The binder covered a largely helical surface on a bacterial four helix bundle protein. Aromatic and aliphatic side chains lay across this surface, alongside a group of arginines and a polar stretch of serine, asparagine and glutamate. The binder, a miniprotein of 91 residues, met it with four strands and their adjoining loops.

Target sequence: MRNFRELKVWEKSHAFVLGVYRATRRFPDDERYGLTSQVRRSSASVPSNLAEGCGRRTDKDLAHFCDIAMGSACEAEYQLILAKDLEYIDIELHRKLEDQLLEIKRMLSSFTSAVRARSDQ

Starting binder sequence: MKVSDEEIRRLLRRGEEGEFSDEDSPEVLYIIVARTASRSLVILYWENEETGEELEAVFLMPSSKDEPPAEEDVDEAVAKIRAFLAEIAAR

The two are predicted to dock like this:
């Protein structure tokens, strides 16, 4: 088992969640149960699945939850593109959030590969 | 910041998110319950938009995907959330 608080990718994903909650505060009220809820949920799923995986006994299980976290990150990526195209967030805010998310995705990919290499040994 | 115990318990039992603000108050509170296969990640975040102050806390609560969490686990999480709210009130 690992302490998820010690993972840099977890710290970055947690900060990203807070950024998404701040950004979605200004979405139209008719998105409250639509895009607002969807992107908040997909963003929070990233650090939560990392935390789940870190509590598992094996590296194979940890890698599985890292894959789930990556899927959630990709879902959030699309939802932020949609938010920008609908003009709910401006280009500068979208770039900031997208840059954070791309860094998280790179860190997830690298972390997952390292975990899988350990489980294959 | 005023949040009833009943609303907190609802969020914890259902794995939901809540945003709390009073009319004309600069304070915003989030209670985020992100449920996964055997745990819920509970994220607490408060900010005062006027002063820029903020406070956050994160903890795990045992849960399962098919049943509400055990009431003793909910009680423990409520106590942690109450402590966070008390810290806000002290500011």
């Amino acid at each position: 088992m690992r302490n998820f608080r010690e993972l840099k990718v977890w710290e970055k994903s947690h900060a990203f969640v807070l950024g998404v909650y701040r950004a979605t505060r200004r979405f139209p009220d008719d998105e409250r149960y639509g895009l607002t809820s969807q992107v908040r949920r997909s963003s929070a799923s990233v650090p939560s699945n990392l935390a789940e995986g870190c509590g598992r006994r094996t590296d194979k299980d940890l890698a599985h939850f890292c894959d789930i976290a990556m899927g959630s990150a990709c879902e959030a990526e699309y939802q932020l593109i949609l938010a920008k195209d609908l003009e709910y967030i401006d280009i500068e805010l979208h770039r900031k959030l997208e840059d954070q998310l791309l860094e998280i995705k790179r860190m997830l990919s690298s972390f997952t590969s390292a975990v899988r290499a350990r489980s294959d040994q | 910041m005023k949040v009833s115990d009943e609303e907190i318990r609802r969020l914890l039992r259902r794995g939901e998110e809540g945003e709390f603000s009073d009319e004309d108050s600069p304070e915003v509170l989030y209670i985020i319950v992100a449920r996964t296969a055997s745990r819920s990640l509970v994220i607490l975040y408060w900010e005062n938009e006027e002063t820029g102050e903020e406070l956050e806390a994160v903890f795990l609560m045992p849960s399962s995907k098919d049943e509400p969490p055990a009431e003793e686990d909910v009680d423990e999480a409520v106590a942690k959330i109450r402590a966070f709210l008390a810290e806000i009130a002290a500011r």

All structures and outcomes described here were computed, and none was measured in an experiment. In each round a script altered the working design, meaning the best one found so far, and the variant was compared with it.

## Round 1: Glu19Ser and Ala37Val

Glu19Ser, in the binder's first strand, and Ala37Val, in a loop, together gave a far poorer predicted binder and were discarded. Glu19 had formed a salt bridge with target Arg40, which the short, neutral serine scarcely reached. Val37 kept the alanine's backbone hydrogen bond to target Glu52 and its packing against target Phe65. The lost charge pair was a plausible cause, although the two changes were not separated.

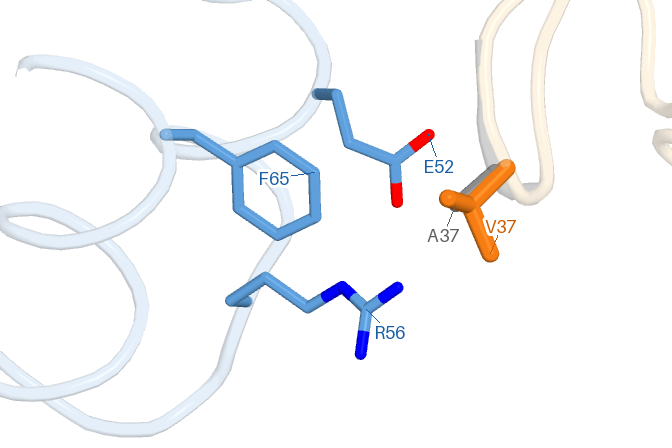
Ala37Val beside target Glu52, Arg56 and Phe65, with the old side chain in gray, the new one in orange and target residues in blue. Each close-up shows one of several predicted models, with close polar atoms joined by dashes; a bond that most other predictions lack is treated as absent in the text.

## Round 2: Gly15Ile and Ala34Ile

With Gly15Ile in a loop and Ala34Ile in the second strand, predicted affinity fell steeply. Ile15 found no lasting contact. Ile34 packed against target Ala44 and Ser48, which alanine had only grazed, but binder Leu41 lost its contact with target Phe4. Extra bulk may have disturbed the fit, or the loop may have needed glycine's flexibility. Neither change was kept.

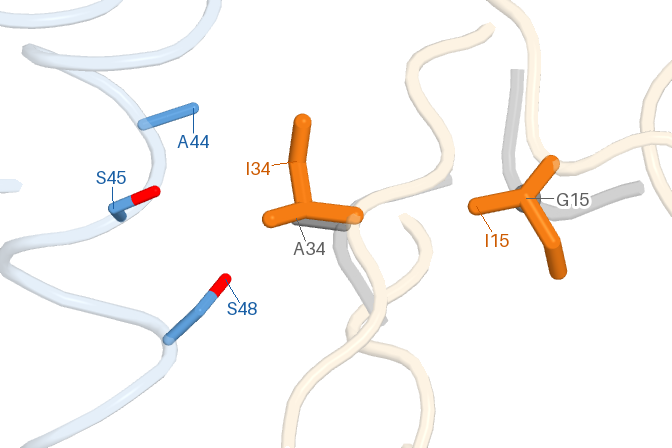
Ala34Ile and Gly15Ile, shown with target Ala44, Ser45 and Ser48.

## Round 3: Arg39Phe

Arg39Phe, in the third strand, was strongly disfavored by the calculation and was dropped. The arginine had held target Glu52 through a salt bridge and a backbone hydrogen bond, and had also bonded to the backbone of target Gly55. The phenylalanine could not be placed reliably, so the structural cause remained uncertain.

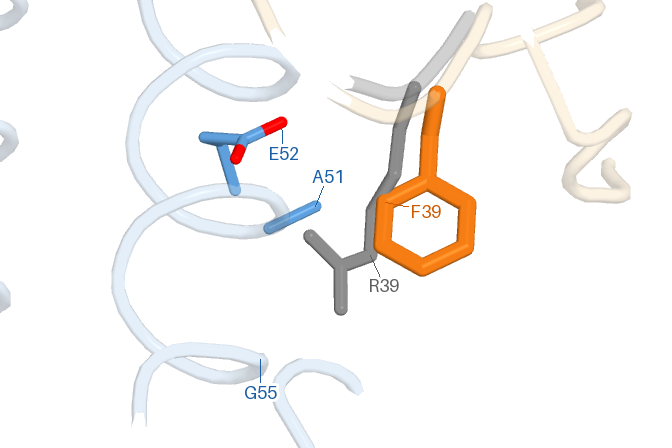
Arg39Phe near target Ala51, Glu52 and Gly55.

## Round 4: Glu17Ala and Glu56Asp

The pairing of Glu17Ala in the first strand with Glu56Asp in the fourth was computed to be highly favorable, and both entered the working design. Ala17 touched target Tyr21 more lightly than the glutamate had. Asp56 preserved the hydrogen bond to target His14 and added packing against target Leu18, while binder Glu47 lost its salt bridge to target Arg22. Removing a charge beside an aromatic ring may have helped, as may bonding through a shorter, less flexible acid, but neither change could be credited alone.

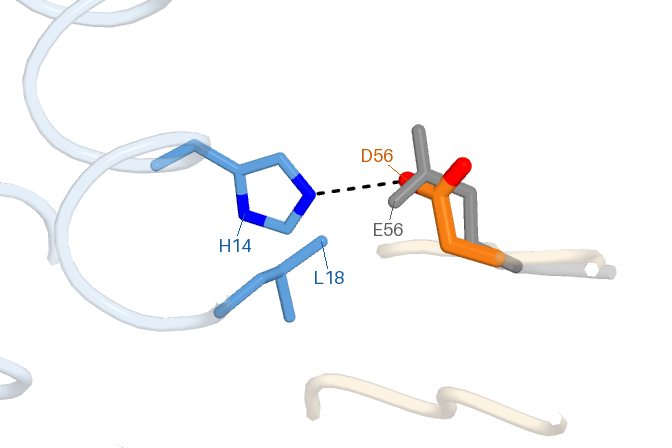
Glu56Asp with target His14 and Leu18.

## Round 5: Glu49Trp

The loop change Glu49Trp was predicted to be neutral and was not adopted. A salt bridge to target Arg25 disappeared, and the tryptophan made no persistent contact in its place. This charge pair apparently contributed little, as is common for salt bridges that compete with water.

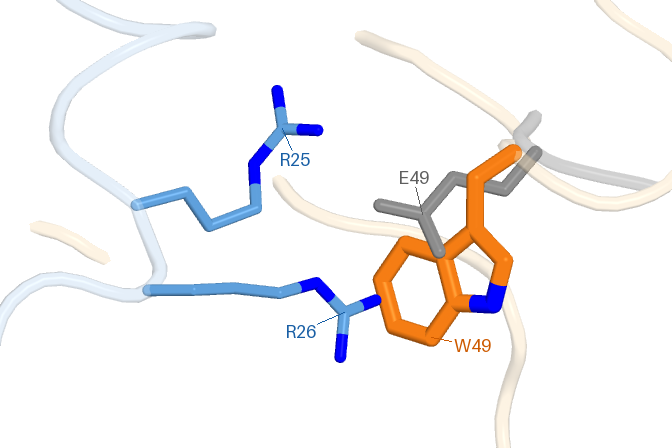
Glu49Trp near target Arg25 and Arg26.

## Round 6: Ala34Leu

Ala34Leu, in the second strand, produced a much poorer predicted binder, so alanine stayed. Like isoleucine before it, leucine packed against target Ala44 and Ser48, and binder Leu41 again parted from target Phe4. In the adjoining binder loop, Thr36 lost its packing on target Asn49 and Ala37 its backbone hydrogen bond to target Glu52. A large side chain here seemed to act as a wedge, gaining local contact at its neighbors' expense.

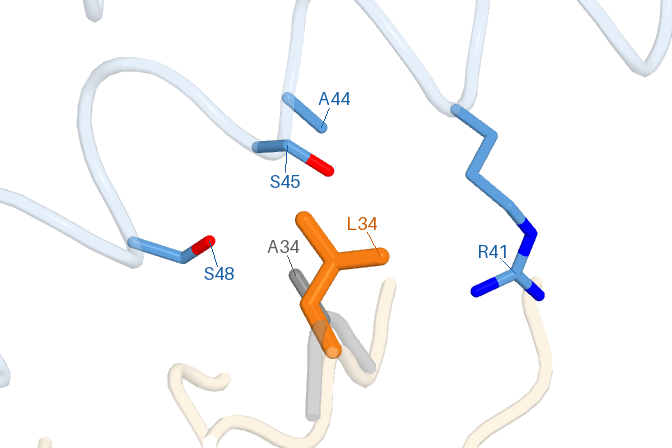
Ala34Leu with target Arg41, Ala44, Ser45 and Ser48.

## Round 7: Tyr30Phe

Tyr30Phe, in the second strand, raised predicted affinity and was carried forward. The tyrosine had packed against target Tyr21, but its initial hydrogen bond to target Arg25 was already absent from the working design. Phenylalanine packed against both residues, and binder Glu19 also settled against that arginine. Removing a hydroxyl with no steady partner on the target probably let the arginine lie closer to the ring.

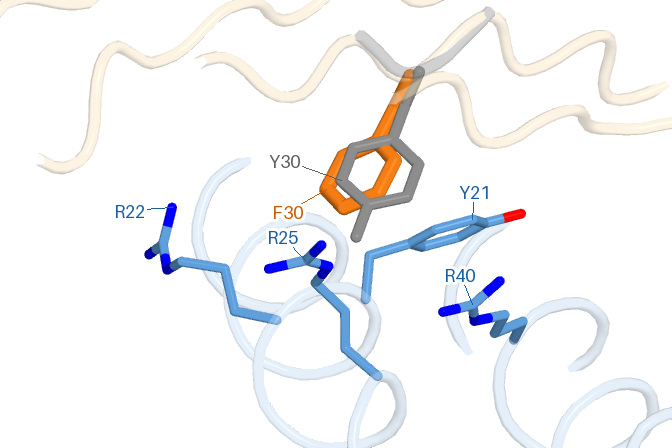
Tyr30Phe among target Tyr21, Arg22, Arg25 and Arg40.

## Round 8: Val28Lys

Val28Lys, in the same strand, was computed to be unfavorable and was set aside. Valine had rested against target Arg25, whereas lysine held no stable contact. The arginine also lost its salbridge to binder Glu19 and gained one to binder Glu47. A small nonpolar group likely suited this spot better than another positive charge.

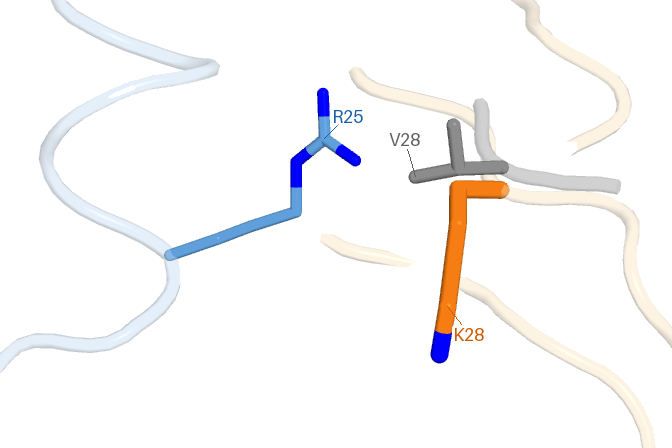
Val28Lys beside target Arg25.

## Round 9: Glu47Val

In the third strand, Glu47Val was predicted to be beneficial and joined the working design. The glutamate had by then only brushed target Arg22, while valine packed against it. Binder Glu49 gained packing on target Arg25, as did binder Asp56 on target Leu18. Valine favors strands and can lie along an arginine's methylene groups, and either property may have outweighed a poorly engaged charge.

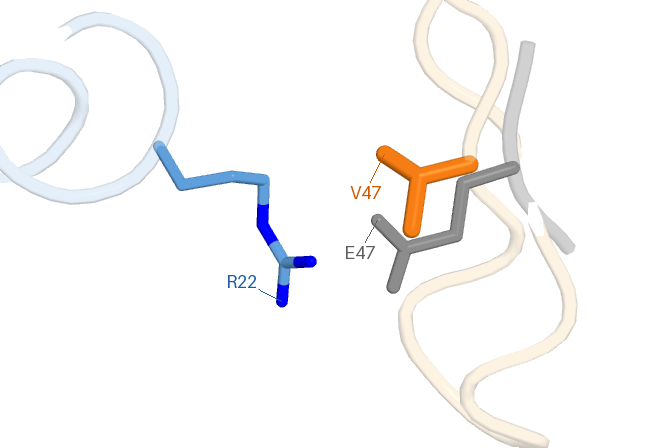
Glu47Val beside target Arg22.

## Round 10: Thr36Tyr

The loop change Thr36Tyr lowered predicted affinity sharply and was rejected. Threonine had fitted against target Ser48, Asn49 and Glu52, with a hydrogen bond to the last. Tyrosine kept only the Ser48 contact and bonded to target Ser45 instead. Binder Ala37 and Arg39 both lost their backbone bonds to target Glu52, and Ala37 left target Phe65, suggesting that the ring had displaced the loop.

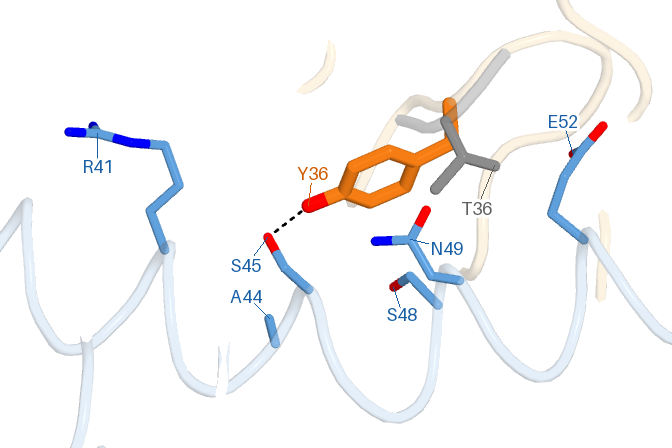
Thr36Tyr with target Ser45, Ser48, Asn49 and Glu52 among the residues drawn.

## Round 11: Leu41Trp

Leu41Trp, in the third strand, was predicted to be severely deleterious, and leucine was retained. It had nestled against target Phe4, Pro47 and Ser48, and tryptophan exchanged the proline contact for one with target Ala51. The backbone bonds from binder Ala37 and Arg39 to target Glu52 again broke. The indole was presumably too large to fit without shifting the nearby loop.

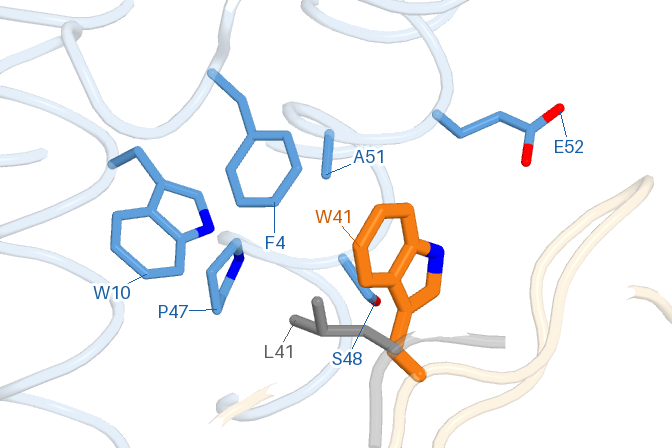
Leu41Trp among target Phe4, Trp10, Pro47, Ser48, Ala51 and Glu52.

## Round 12: Glu19Ile and Asp56Pro

Glu19Ile and Asp56Pro, in the first and fourth strands, were together heavily disfavored by the calculation. Isoleucine gave up salt bridges to target Arg25 and Arg40, while proline gave up the hydrogen bond to target His14 and the packing on target Leu18. Proline also lacks the amide hydrogen used in strand pairing. Either change could have accounted for the decline, and both were abandoned.

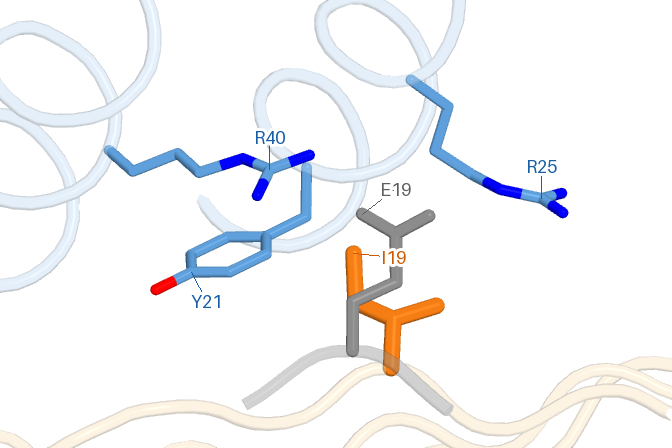
Glu19Ile near target Tyr21, Arg25 and Arg40.

## Round 13: Glu19Asp and Val47Asp

Two strand changes, Glu19Asp and Val47Asp, made a poorer predicted binder and were not kept. The shorter acid at position 19 still paired with target Arg25 but no longer with target Arg40. Asp47 replaced valine's packing on target Arg22 with a salt bridge, and binder Tyr45 lost its packing on the same arginine. The new charge pair apparently did not repay the lost reach and packing, though each change's share was unresolved.

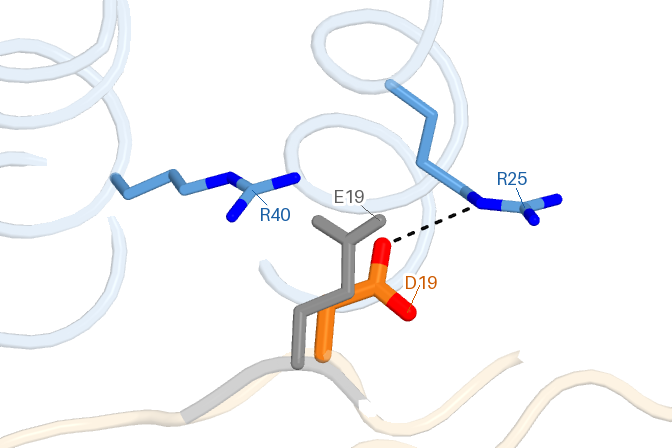
Glu19Asp with target Arg25 and Arg40.

## Round 14: Glu19Pro

With Glu19Pro alone, predicted affinity fell a long way, and the working design stood. Proline made no steady contact where glutamate had bridged target Arg25 and Arg40. It may also have distorted the first strand, but every variant at this position had lost the salt bridge to Arg40, which pointed to a need for a long acidic side chain.

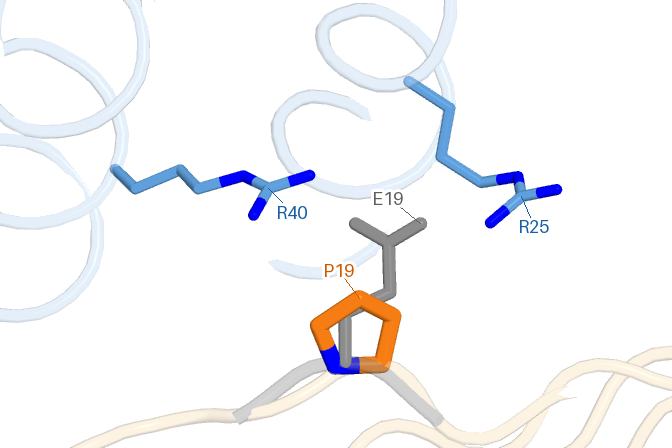
Glu19Pro near target Arg25 and Arg40.

## Round 15: Asp56Thr

Asp56Thr, in the fourth strand, left predicted affinity about level, so aspartate remained. Threonine reproduced both the hydrogen bond to target His14 and the packing on target Leu18, although binder Ile43 lost contact with the histidine. A compact hydrogen-bonding group seemed sufficient here, with or without a charge.

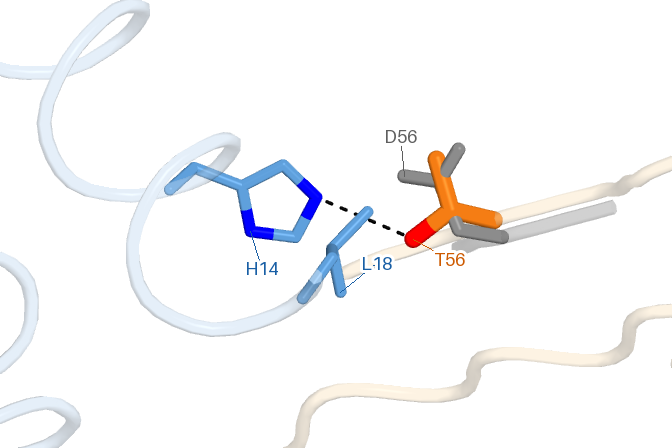
Asp56Thr beside target His14 and Leu18.

## Round 16: Thr36Ser

The calculation neither favored nor disfavored Thr36Ser, and the loop kept its threonine. Serine hydrogen-bonded to target Asn49 in place of target Glu52, while still packing against the glutamate. The neighboring backbone bonds survived, and binder Ala34 gained one to target Ser48. Either small hydroxyl side chain appeared able to keep the loop seated.

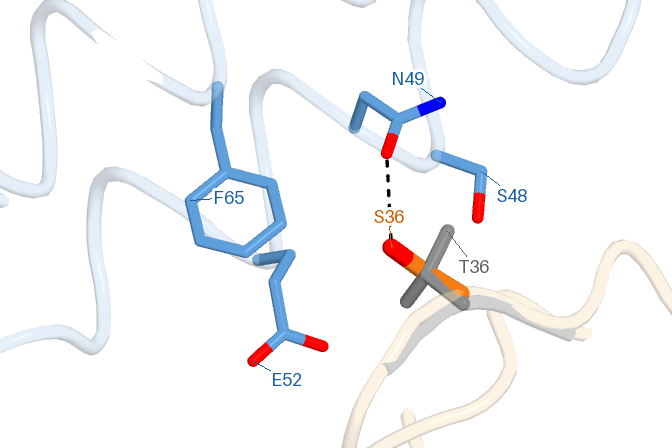
Thr36Ser with target Ser48, Asn49, Glu52 and Phe65.

## Round 17: Arg39Met

Arg39Met, in the third strand, was computed to be neutral and was not taken up. Methionine packed against target Ala51 and Glu52, without the arginine's salt bridge or backbone bond to the latter. Set beside the phenylalanine result, this suggested that a long, flexible chain mattered more at this position than a positive charge.

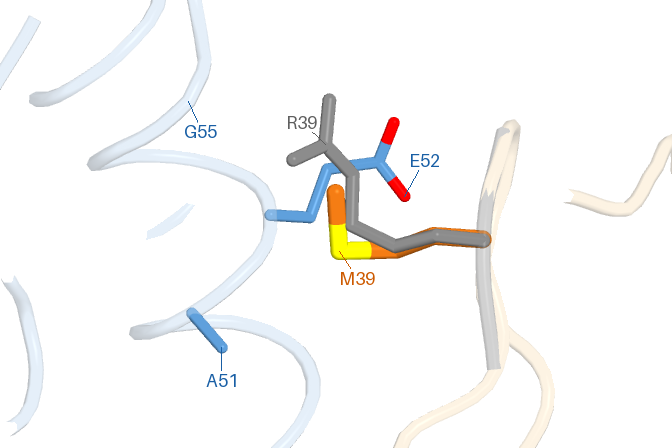
Arg39Met near target Ala51, Glu52 and Gly55.

## Round 18: Thr36Phe

Back in the loop, Thr36Phe was computed to be very unfavorable and was discarded. The ring packed on target Ser48 and Glu52 but lacked threonine's hydrogen bond. As with tyrosine, binder Ala37 and Arg39 lost their backbone bonds to target Glu52, and Ala37 separated from target Phe65. Since serine had been tolerated and both aromatics had not, size was the likely problem.

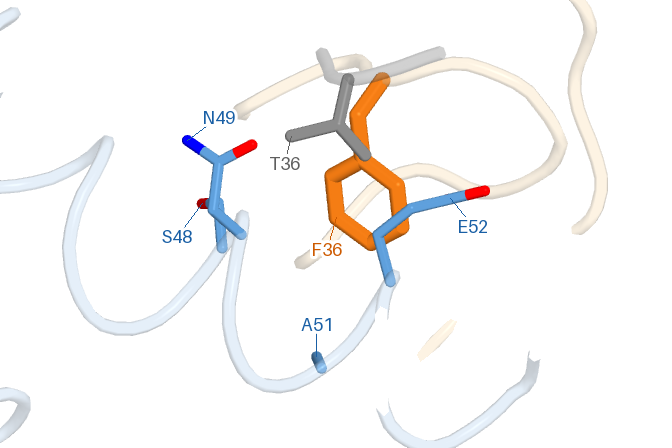
Thr36Phe among target Ser48, Asn49, Ala51 and Glu52.

## Round 19: Val58Glu

Val58Glu, in the fourth strand, gave a comparable predicted binder, and valine was kept. Glutamate still packed against target Trp10 and replaced a backbone hydrogen bond to target Arg5 with a salt bridge. Binder Leu41 meanwhile lost contact with target Phe4, so gains and losses may have roughly canceled.

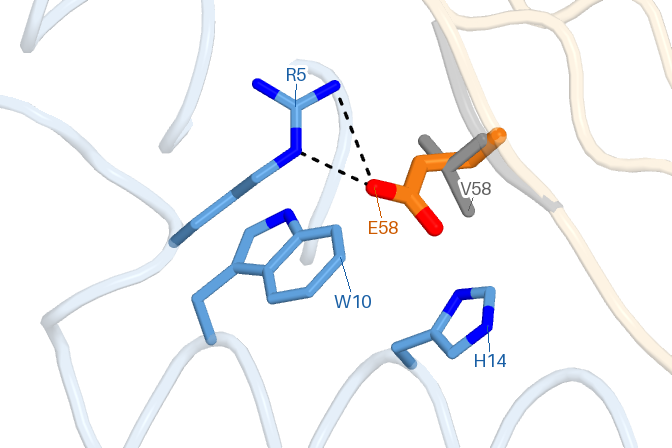
Val58Glu with target Arg5, Trp10 and His14.

## The resulting design

The best design overall carried Glu17Ala, Tyr30Phe, Glu47Val and Glu56Asp. It was a far better predicted binder than the starting design, and its interface was modeled with confidence.

Final binder sequence: MKVSDEEIRRLLRRGEAGEFSDEDSPEVLFIIVARTASRSLVILYWVNEETGEELDAVFLMPSSKDEPPAEEDVDEAVAKIRAFLAEIAAR

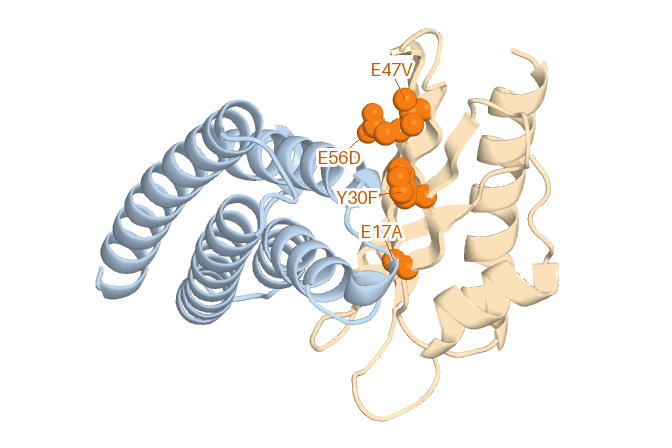
The whole final complex, with the target in pale blue, the binder in pale orange and side chains that differ from the start as orange spheres.

Around target Tyr21 and the nearby arginines, the predictions favored nonpolar packing combined with one well-placed acid. Binder Val28, Phe30, Ile32 and Val47 supplied the packing, and Glu19 had the length to pair with both target Arg25 and Arg40. Other salt bridges, from binder positions 39 and 49, could be given up at little predicted cost. Opposite target His14 and Leu18, a short polar residue served at binder position 56, with aspartate and threonine about equal. Alanine at binder position 17 was favored in company with that aspartate.

Around target Ser48 and Glu52, the predictions favored a close fit: alanine at binder position 34, threonine or serine at 36, a flexible chain at 39, and leucine at 41 against target Phe4 and Pro47. Every variant that lost the backbone bond from binder Ala37 to target Glu52 was a much poorer predicted binder. The calculations therefore argued against added bulk at positions 34, 36 and 41, and also against phenylalanine at 39, a positive charge at 28, and shortening or removing the acid at 19.